The target was the DUF4351 domain-containing protein from Candidatus Kentron sp. FW.

Target sequence: MQQGMQRGLERGLEKGLEKGRLEGKAEEAVAILERLLVKRFGPLGEGTKKRLKLATLEQLDYWSDRILDASTIDTIFEEH

Starting minibinder sequence: MSKSIKRILKRAKEELKSRPMSADEIYDVLYRAWKEVKEVAEEELGEEEAEEDLEEAELILLLYLLKGIIRVERREAQ

Co-folded model of the target and the binder:
Amino acid sequence: MQQGMQRGLERGLEKGLEKGRLEGKAEEAVAILERLLVKRFGPLGEGTKKRLKLATLEQLDYWSDRILDASTIDTIFEEH
Amino acid sequence: MSKSIKRILKRAKEELKSRPMSADEIYDVLYRAWKEVKEVAEEELGEEEAEEDLEEAELILLLYLLKGIIRVERREAQ
Repeated sequence: MQQGMQRGLERGLEKGLEKGRLEGKAEEAVAILERLLVKRFGPLGEGTKKRLKLATLEQLDYWSDRILDASTIDTIFEEH
Repeated sequence: MSKSIKRILKRAKEELKSRPMSADEIYDVLYRAWKEVKEVAEEELGEEEAEEDLEEAELILLLYLLKGIIRVERREAQ
């Protein structure tokens, strides 16, 4: 018996708004960005996950500015 | 996206910019905004419109959270 109505919105928002990892500076931001990417583009490949784990705050900030306008995930990660 | 929801999101964004905030305060602002968005969607929109607006609003609120956490981390790194 399952009535678990799963709202992707609630899961993403709850996880991203969950407290308890505030000392994990870039790690917390990486987790939030990963959620945004999964929500927008679906499951991430291993290469993308590795890139996120190695990200600096500057990279995270840059990529976050591109999420809403990008049509593909590769566009977000393009260097200029 | 509905004008009411856009107004809620804009107000949340402005509140986050109004002063330095802790992560907990950012969380509180965004959770309140999310609850207001859900209420508007339930009260003012049809099912398809509500689902589309809620998906977009969640993306925007998560983006606000991300930008807020980055700002907190940069401030603490100084």

Every structure and every judgment of binding below came from prediction, and none was measured.

The first mutant, L30M, ranked about level with the starting design. Leu30, in the binder's helix 2, had only grazed the target's Leu17, and methionine found no lasting contact. With little at stake in this exchange of hydrophobic side chains, the starting sequence remained the working design.

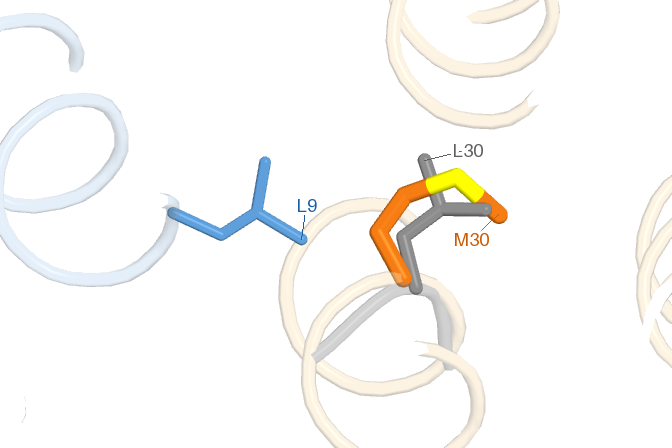
L30M near target Leu9, with the old binder laid onto the new pose; in close-ups the old side chain is gray, the new one orange and target residues blue. The close-ups each come from a single predicted structure, whose polar contacts are dashed; only those that persist from model to model count as bonds in the text.

L62D, in helix 3, left predicted affinity about unchanged and was not kept. Leucine had rested against target Gly12, Leu13 and Leu36; aspartate retained Leu36 and formed a salt bridge with target Arg35. Binder Lys38 also paired with target Glu10, so new charge interactions may have offset the lost hydrophobic contact.

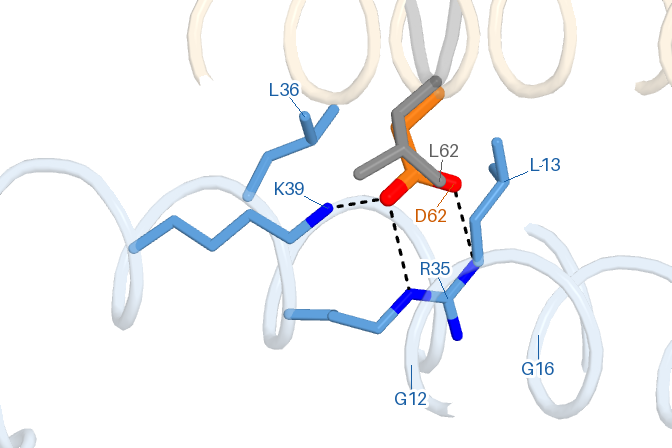
L62D among target Gly12, Leu13, Arg35 and Leu36.

The helix 2 mutant W34L ranked neither higher nor lower. Tryptophan had spanned target Leu9 and Leu13, whereas the smaller leucine reached only Leu13. The large ring therefore seemed dispensable, although the working design kept it.

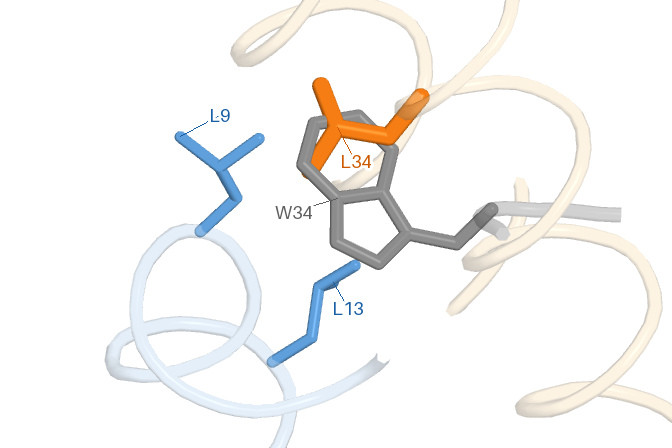
W34L beside target Leu9 and Leu13.

Together, L54M and E58P in helix 3 were predicted to destabilize the complex, and both were dropped. Binder Glu58 had touched target Leu9, hydrogen-bonded to the backbone of Leu13 and formed a salt bridge with Lys39. Proline kept only Leu9, while Met54 brushed target Glu10 from a previously unengaged position. Proline lacks a charge and tends to disrupt helices, making it the likelier cause, but neither mutation was tested alone.

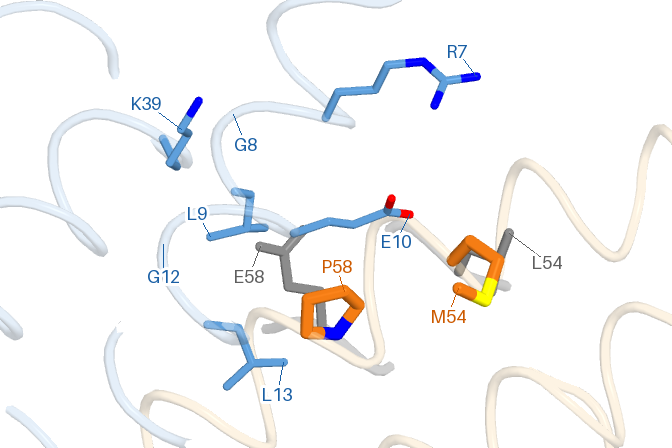
E58P and L54M with target Leu9, Glu10, Leu13 and Lys39.

With D24F, in helix 2, the ranking held steady. Aspartate had had no stable partner, while phenylalanine lay against target Leu17 and Gly20, and binder Tyr31 gained contact with target Glu14. These added contacts brought no clear predicted benefit, and the mutation was left behind.

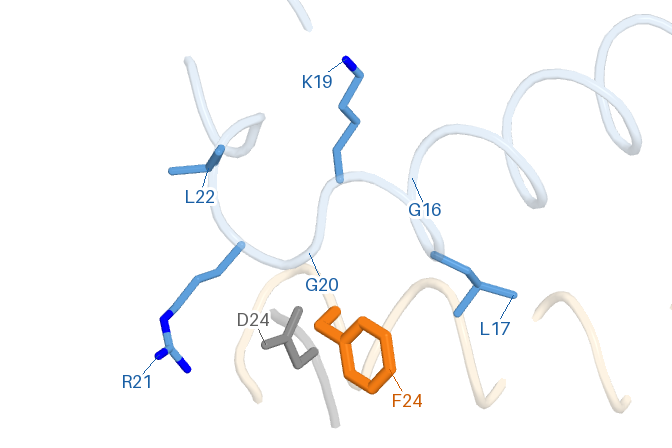
D24F near target Leu17 and Gly20.

Y27V ranked much like the working design and was not adopted. The tyrosine, in helix 2, had leaned on target Leu17, and the shorter valine made no persistent contact. That aromatic contact apparently contributed little.

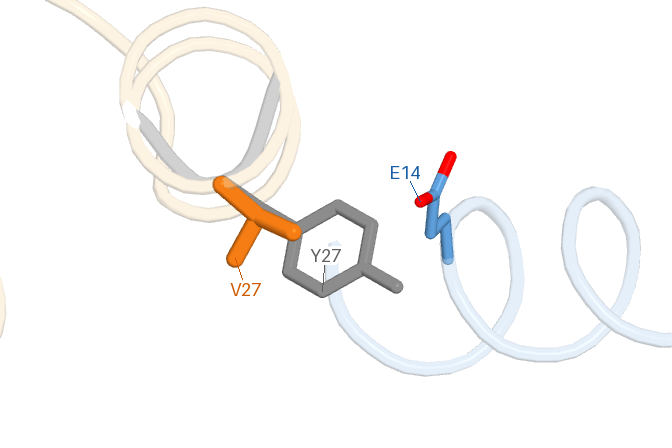
Y27V near target Glu14, with the old binder superimposed on the new pose.

Predicted affinity fell with I70Y, in helix 3. Isoleucine had fitted against target Leu60 and Asp61, but tyrosine met Leu57 instead. The binder shifted, gaining contacts with target Leu68 and Asp69 while its Glu58 and Leu59 lost target Lys39. The ring may have been too bulky for the original site, and Ile70 stayed.

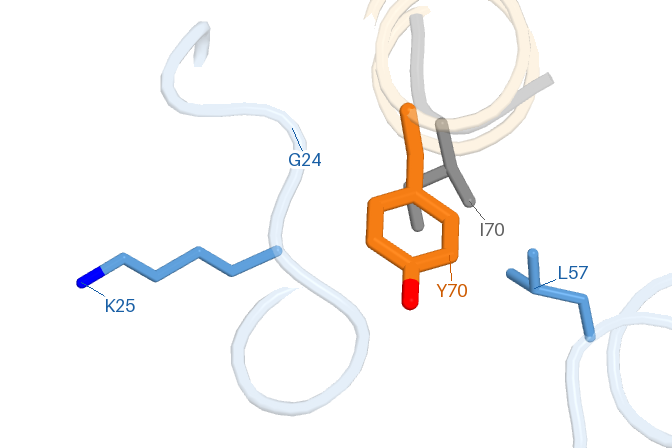
I70Y with target Gly24, Lys25 and Leu57, the old binder overlaid on the new pose.

Next door, I69R made no appreciable difference to the ranking. Isoleucine had contacted target Glu28, whereas arginine lay against target Lys25, bringing positive charges together. The binder moved and lost its salt bridge to target Lys39, but its Lys10 gained one to target Asp69. Gains and losses may have canceled, and the working design was unchanged.

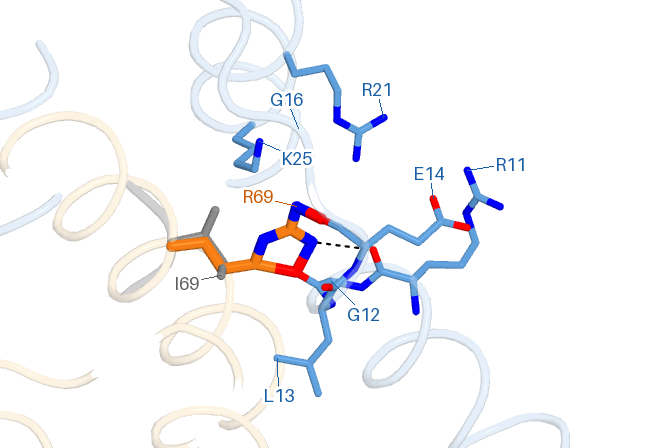
I69R with target Arg21 and Lys25, the old binder overlaid on the new pose.

The Y27R mutant was expected to be a stronger binder and became the working design. Arginine preserved the tyrosine's contact with target Leu17 and added a salt bridge to target Glu28, while binder Glu73 gained a hydrogen bond to the backbone of target Lys25. Arginine suits such a mixed site because it carries a charged tip on a long hydrocarbon stem. Since valine had given up Leu17 without penalty, the new charge pair was the more plausible source of the gain.

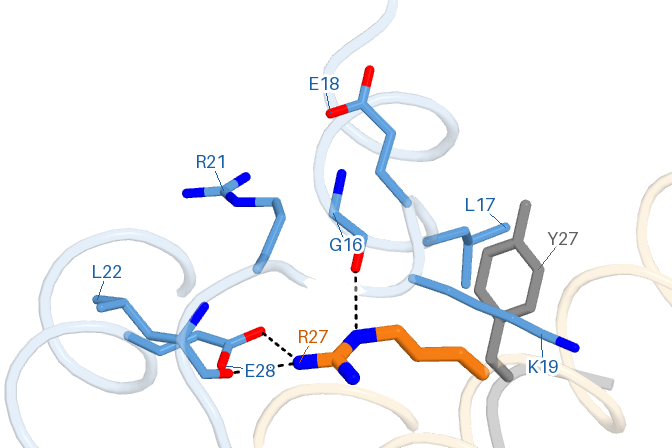
Y27R with target Leu17 and Glu28.

On this Arg27 background, I69M ranked about the same and was set aside. Isoleucine had been touching target Glu28, Ala29 and Ile32, of which methionine kept only Ile32. As with arginine earlier, the position appeared tolerant of a different side chain.

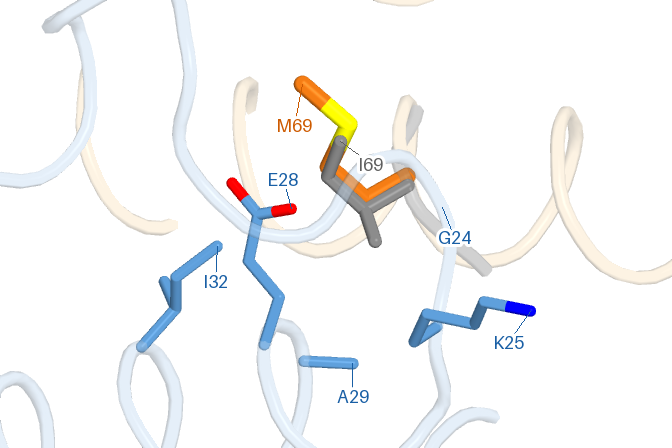
I69M beside target Glu28, Ala29 and Ile32.

K17N, in helix 1, had no clear effect on predicted affinity. Neither lysine nor asparagine engaged the target consistently, which fitted a neutral result, and the binder retained Lys17.

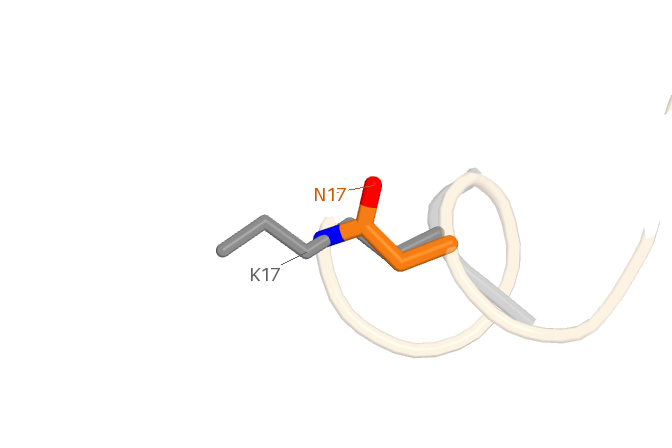
K17N, with no target residue near enough to be drawn.

The double mutant carrying R27N and R74G ranked lower and was discarded. In helix 2, asparagine lost the arginine's hold on target Leu17 and Glu28. In helix 3, Arg74 had touched target Leu57 and formed a salt bridge with Asp61, whereas glycine merely skimmed target Leu22. The binder also moved, breaking the pairing of its Glu58 with target Lys39. Lost salt bridges probably mattered, though the cost could not be divided between the mutations.

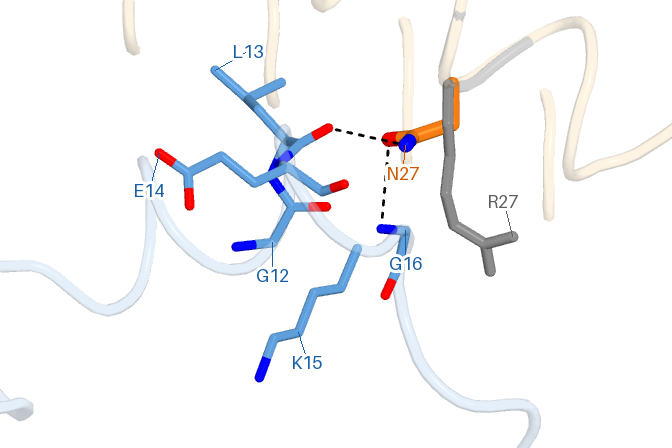
R27N near target Gly12 through Gly16, with the old binder laid onto the new pose.

E73I, in helix 3, ranked higher and joined Y27R in the working design. Glutamate had contacted target Gly24, Lys25, Ala26 and Leu57, hydrogen-bonding to the backbone of Lys25 and Ala26. Isoleucine gave up those bonds yet stayed against Lys25, Ala26 and Leu57. The pose changed, drawing binder Ala23, Ile69 and Val72 onto target Lys25, while Arg27 slipped off target Leu17. A nonpolar side chain may have better suited this patch of alanine, leucine and lysine stem, since partly burying a charge means stripping away its water.

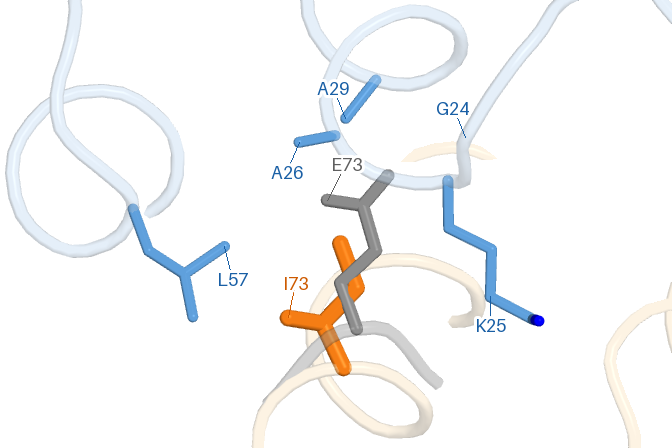
E73I among target Lys25, Ala26 and Leu57.

Combining M21F with L63K was predicted to stabilize the complex, and both were carried forward. Binder position 21, in a loop, had no lasting target contact before or after. In helix 3, Leu63 had touched target Ser64 and Leu68, while lysine lay along Ile67 and Leu68, presumably through its hydrocarbon stem, as no salt bridge appeared. The binder resettled, its Leu62 reaching target Lys39 and its Leu66 leaving target Leu36. These contacts did not clearly explain the gain, and neither mutation could be credited alone.

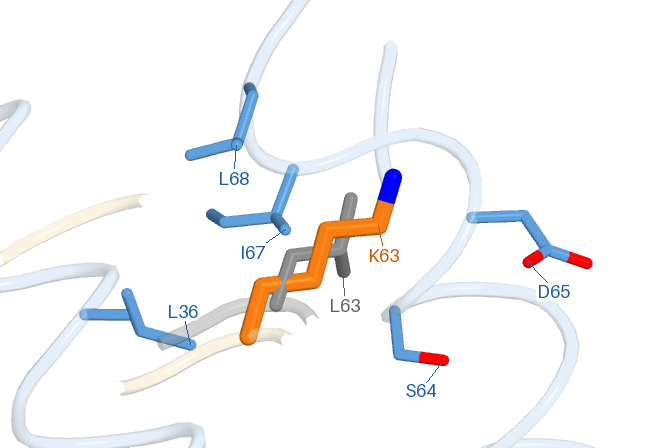
L63K with target Ser64, Ile67 and Leu68.

Y31F, in helix 2, ranked on a par with this new working design and was not retained. Tyrosine had only brushed target Gln6, and phenylalanine was similarly tenuous at Gln2. The hydroxyl group seemed to matter little at this edge of the interface.

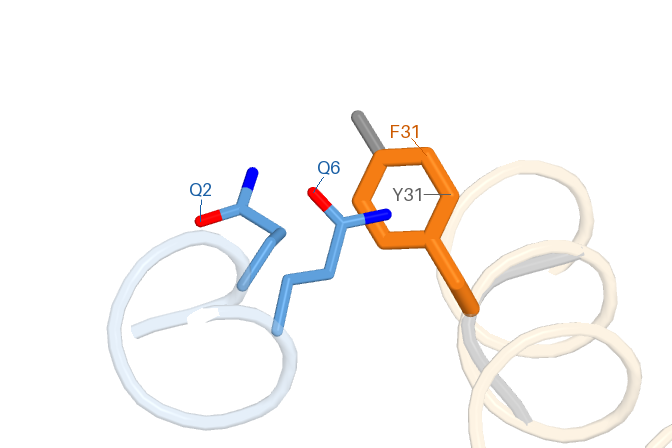
Y31F near target Gln2 and Gln6, with the old binder superimposed on the new pose.

When L59Q and L66W were made together in helix 3, predicted affinity fell sharply, and the pair was rejected. Binder Leu59 had lain against target Lys39 and Arg40, and Leu66 had nestled among target Ala29, Ile32, Leu33 and Ser64. The mutant could not be placed reliably on the target, so its contacts were unknown. Tryptophan may have overfilled a site suited to leucine, but the polar glutamine could also have contributed.

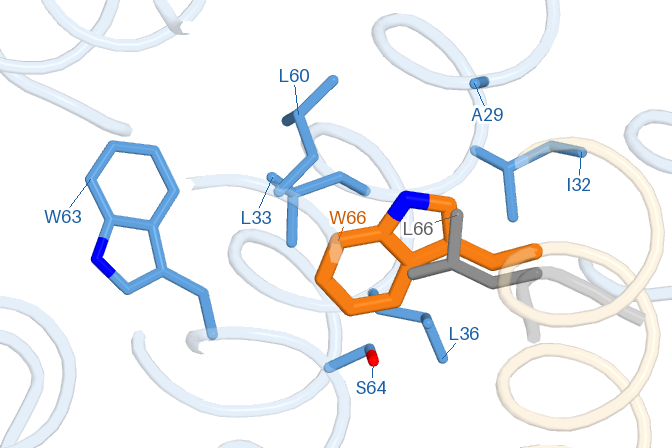
L66W with target Ala29, Ile32, Leu33 and Ser64.

L61H left the ranking essentially where it was and was passed over. Although it sat in helix 3, this position had no steady target partner in the current pose as either leucine or histidine, which probably explained its tolerance.

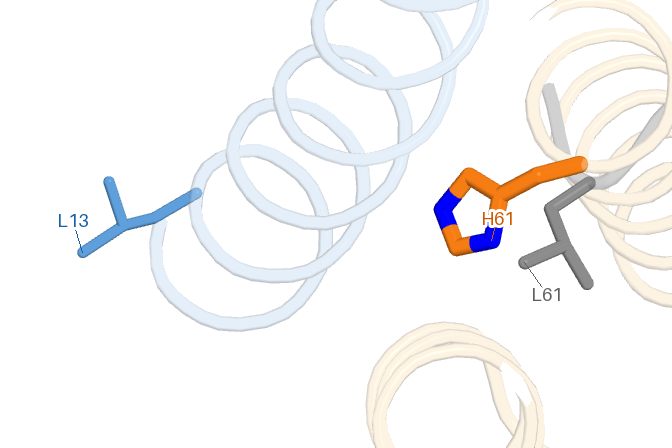
L61H near target Leu13.

The helix 3 mutant K67H was expected to be a far weaker binder. Lysine had formed salt bridges with target Asp61 and Asp65 and a hydrogen bond with Ser64. Histidine still hydrogen-bonded to Ser64 and Asp65, but the salt bridges were gone. Being shorter and mostly uncharged at neutral pH, it apparently could not satisfy this acidic patch, and Lys67 stayed in the working design.

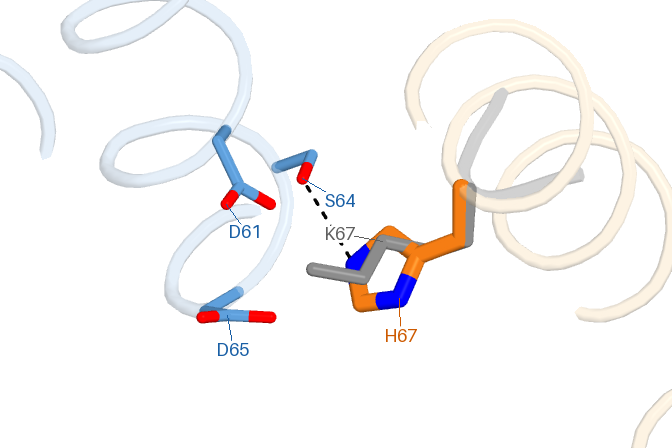
K67H facing target Asp61, Ser64 and Asp65.

Pairing Y31G with L65A produced little change in predicted affinity, and neither was kept. In helix 2, glycine traded the tyrosine's faint contact with target Gln6 for one with Leu9. In helix 3, Leu65 had pressed against target Leu17 and Ile32, whereas alanine scarcely reached Ile32. The contacts did not show why that loss was tolerated, but neither large side chain seemed essential.

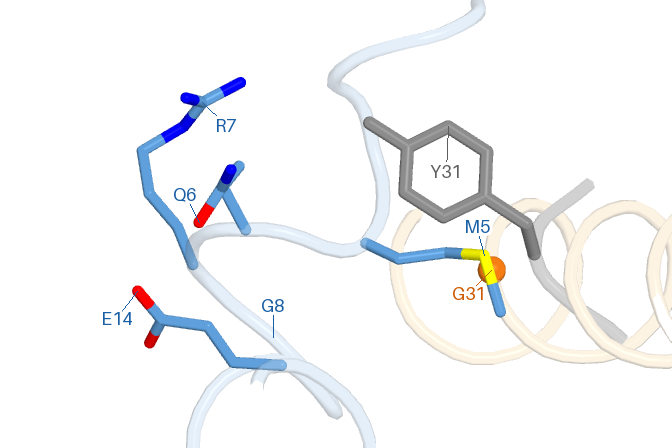
Y31G near target Met5, Gln6, Arg7 and Gly8.

The best design overall carried M21F, Y27R, L63K and E73I. It ranked far better than the start, and its interface was predicted with confidence.

Final sequence: MSKSIKRILKRAKEELKSRPFSADEIRDVLYRAWKEVKEVAEEELGEEEAEEDLEEAELILLKYLLKGIIRVIRREAQ

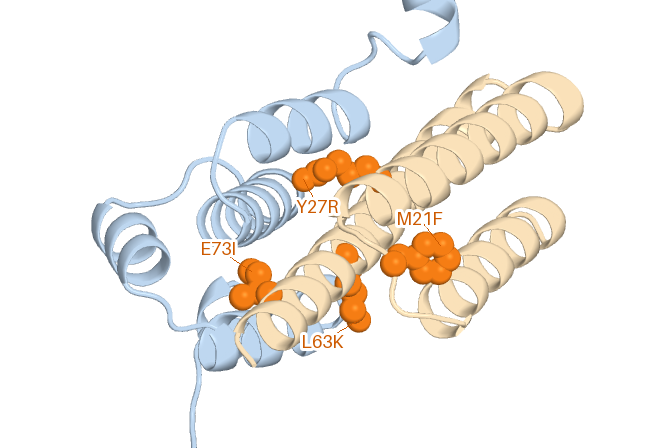
The whole final complex, with the target pale blue, the binder pale orange and side chains that differ from the start as orange spheres.

For this target, the predictions favored an interface carried by the binder's helix 3, with a hydrophobic center and well-placed charges. The clearest requirement was a long, positive side chain at position 67, facing target Asp61 and Asp65. Arginine at 27, reaching from helix 2 to target Glu28, and isoleucine at 73, against target Ala26 and Leu57, each helped as a single mutation, and isoleucine was preferred to tyrosine at 70. Support for the other choices came only from double mutants: glutamate at 58 and leucine at 59 by target Lys39, leucine at 66 by target Ile32 and Leu33, arginine at 74 by target Asp61, and lysine at 63 together with phenylalanine at 21.

The predictions argued against removing the charge at 67 or putting a bulky ring at 70 and, less certainly, against tryptophan at 66, proline at 58 or glycine at 74. Binder positions 17, 24, 30, 31, 34, 61, 62, 65 and 69 accepted the substitutions tried without clear gain. Extra contact alone was not enough: the favored designs set positive side chains opposite the target's acidic residues and moderately sized aliphatic ones against its nonpolar helical surface.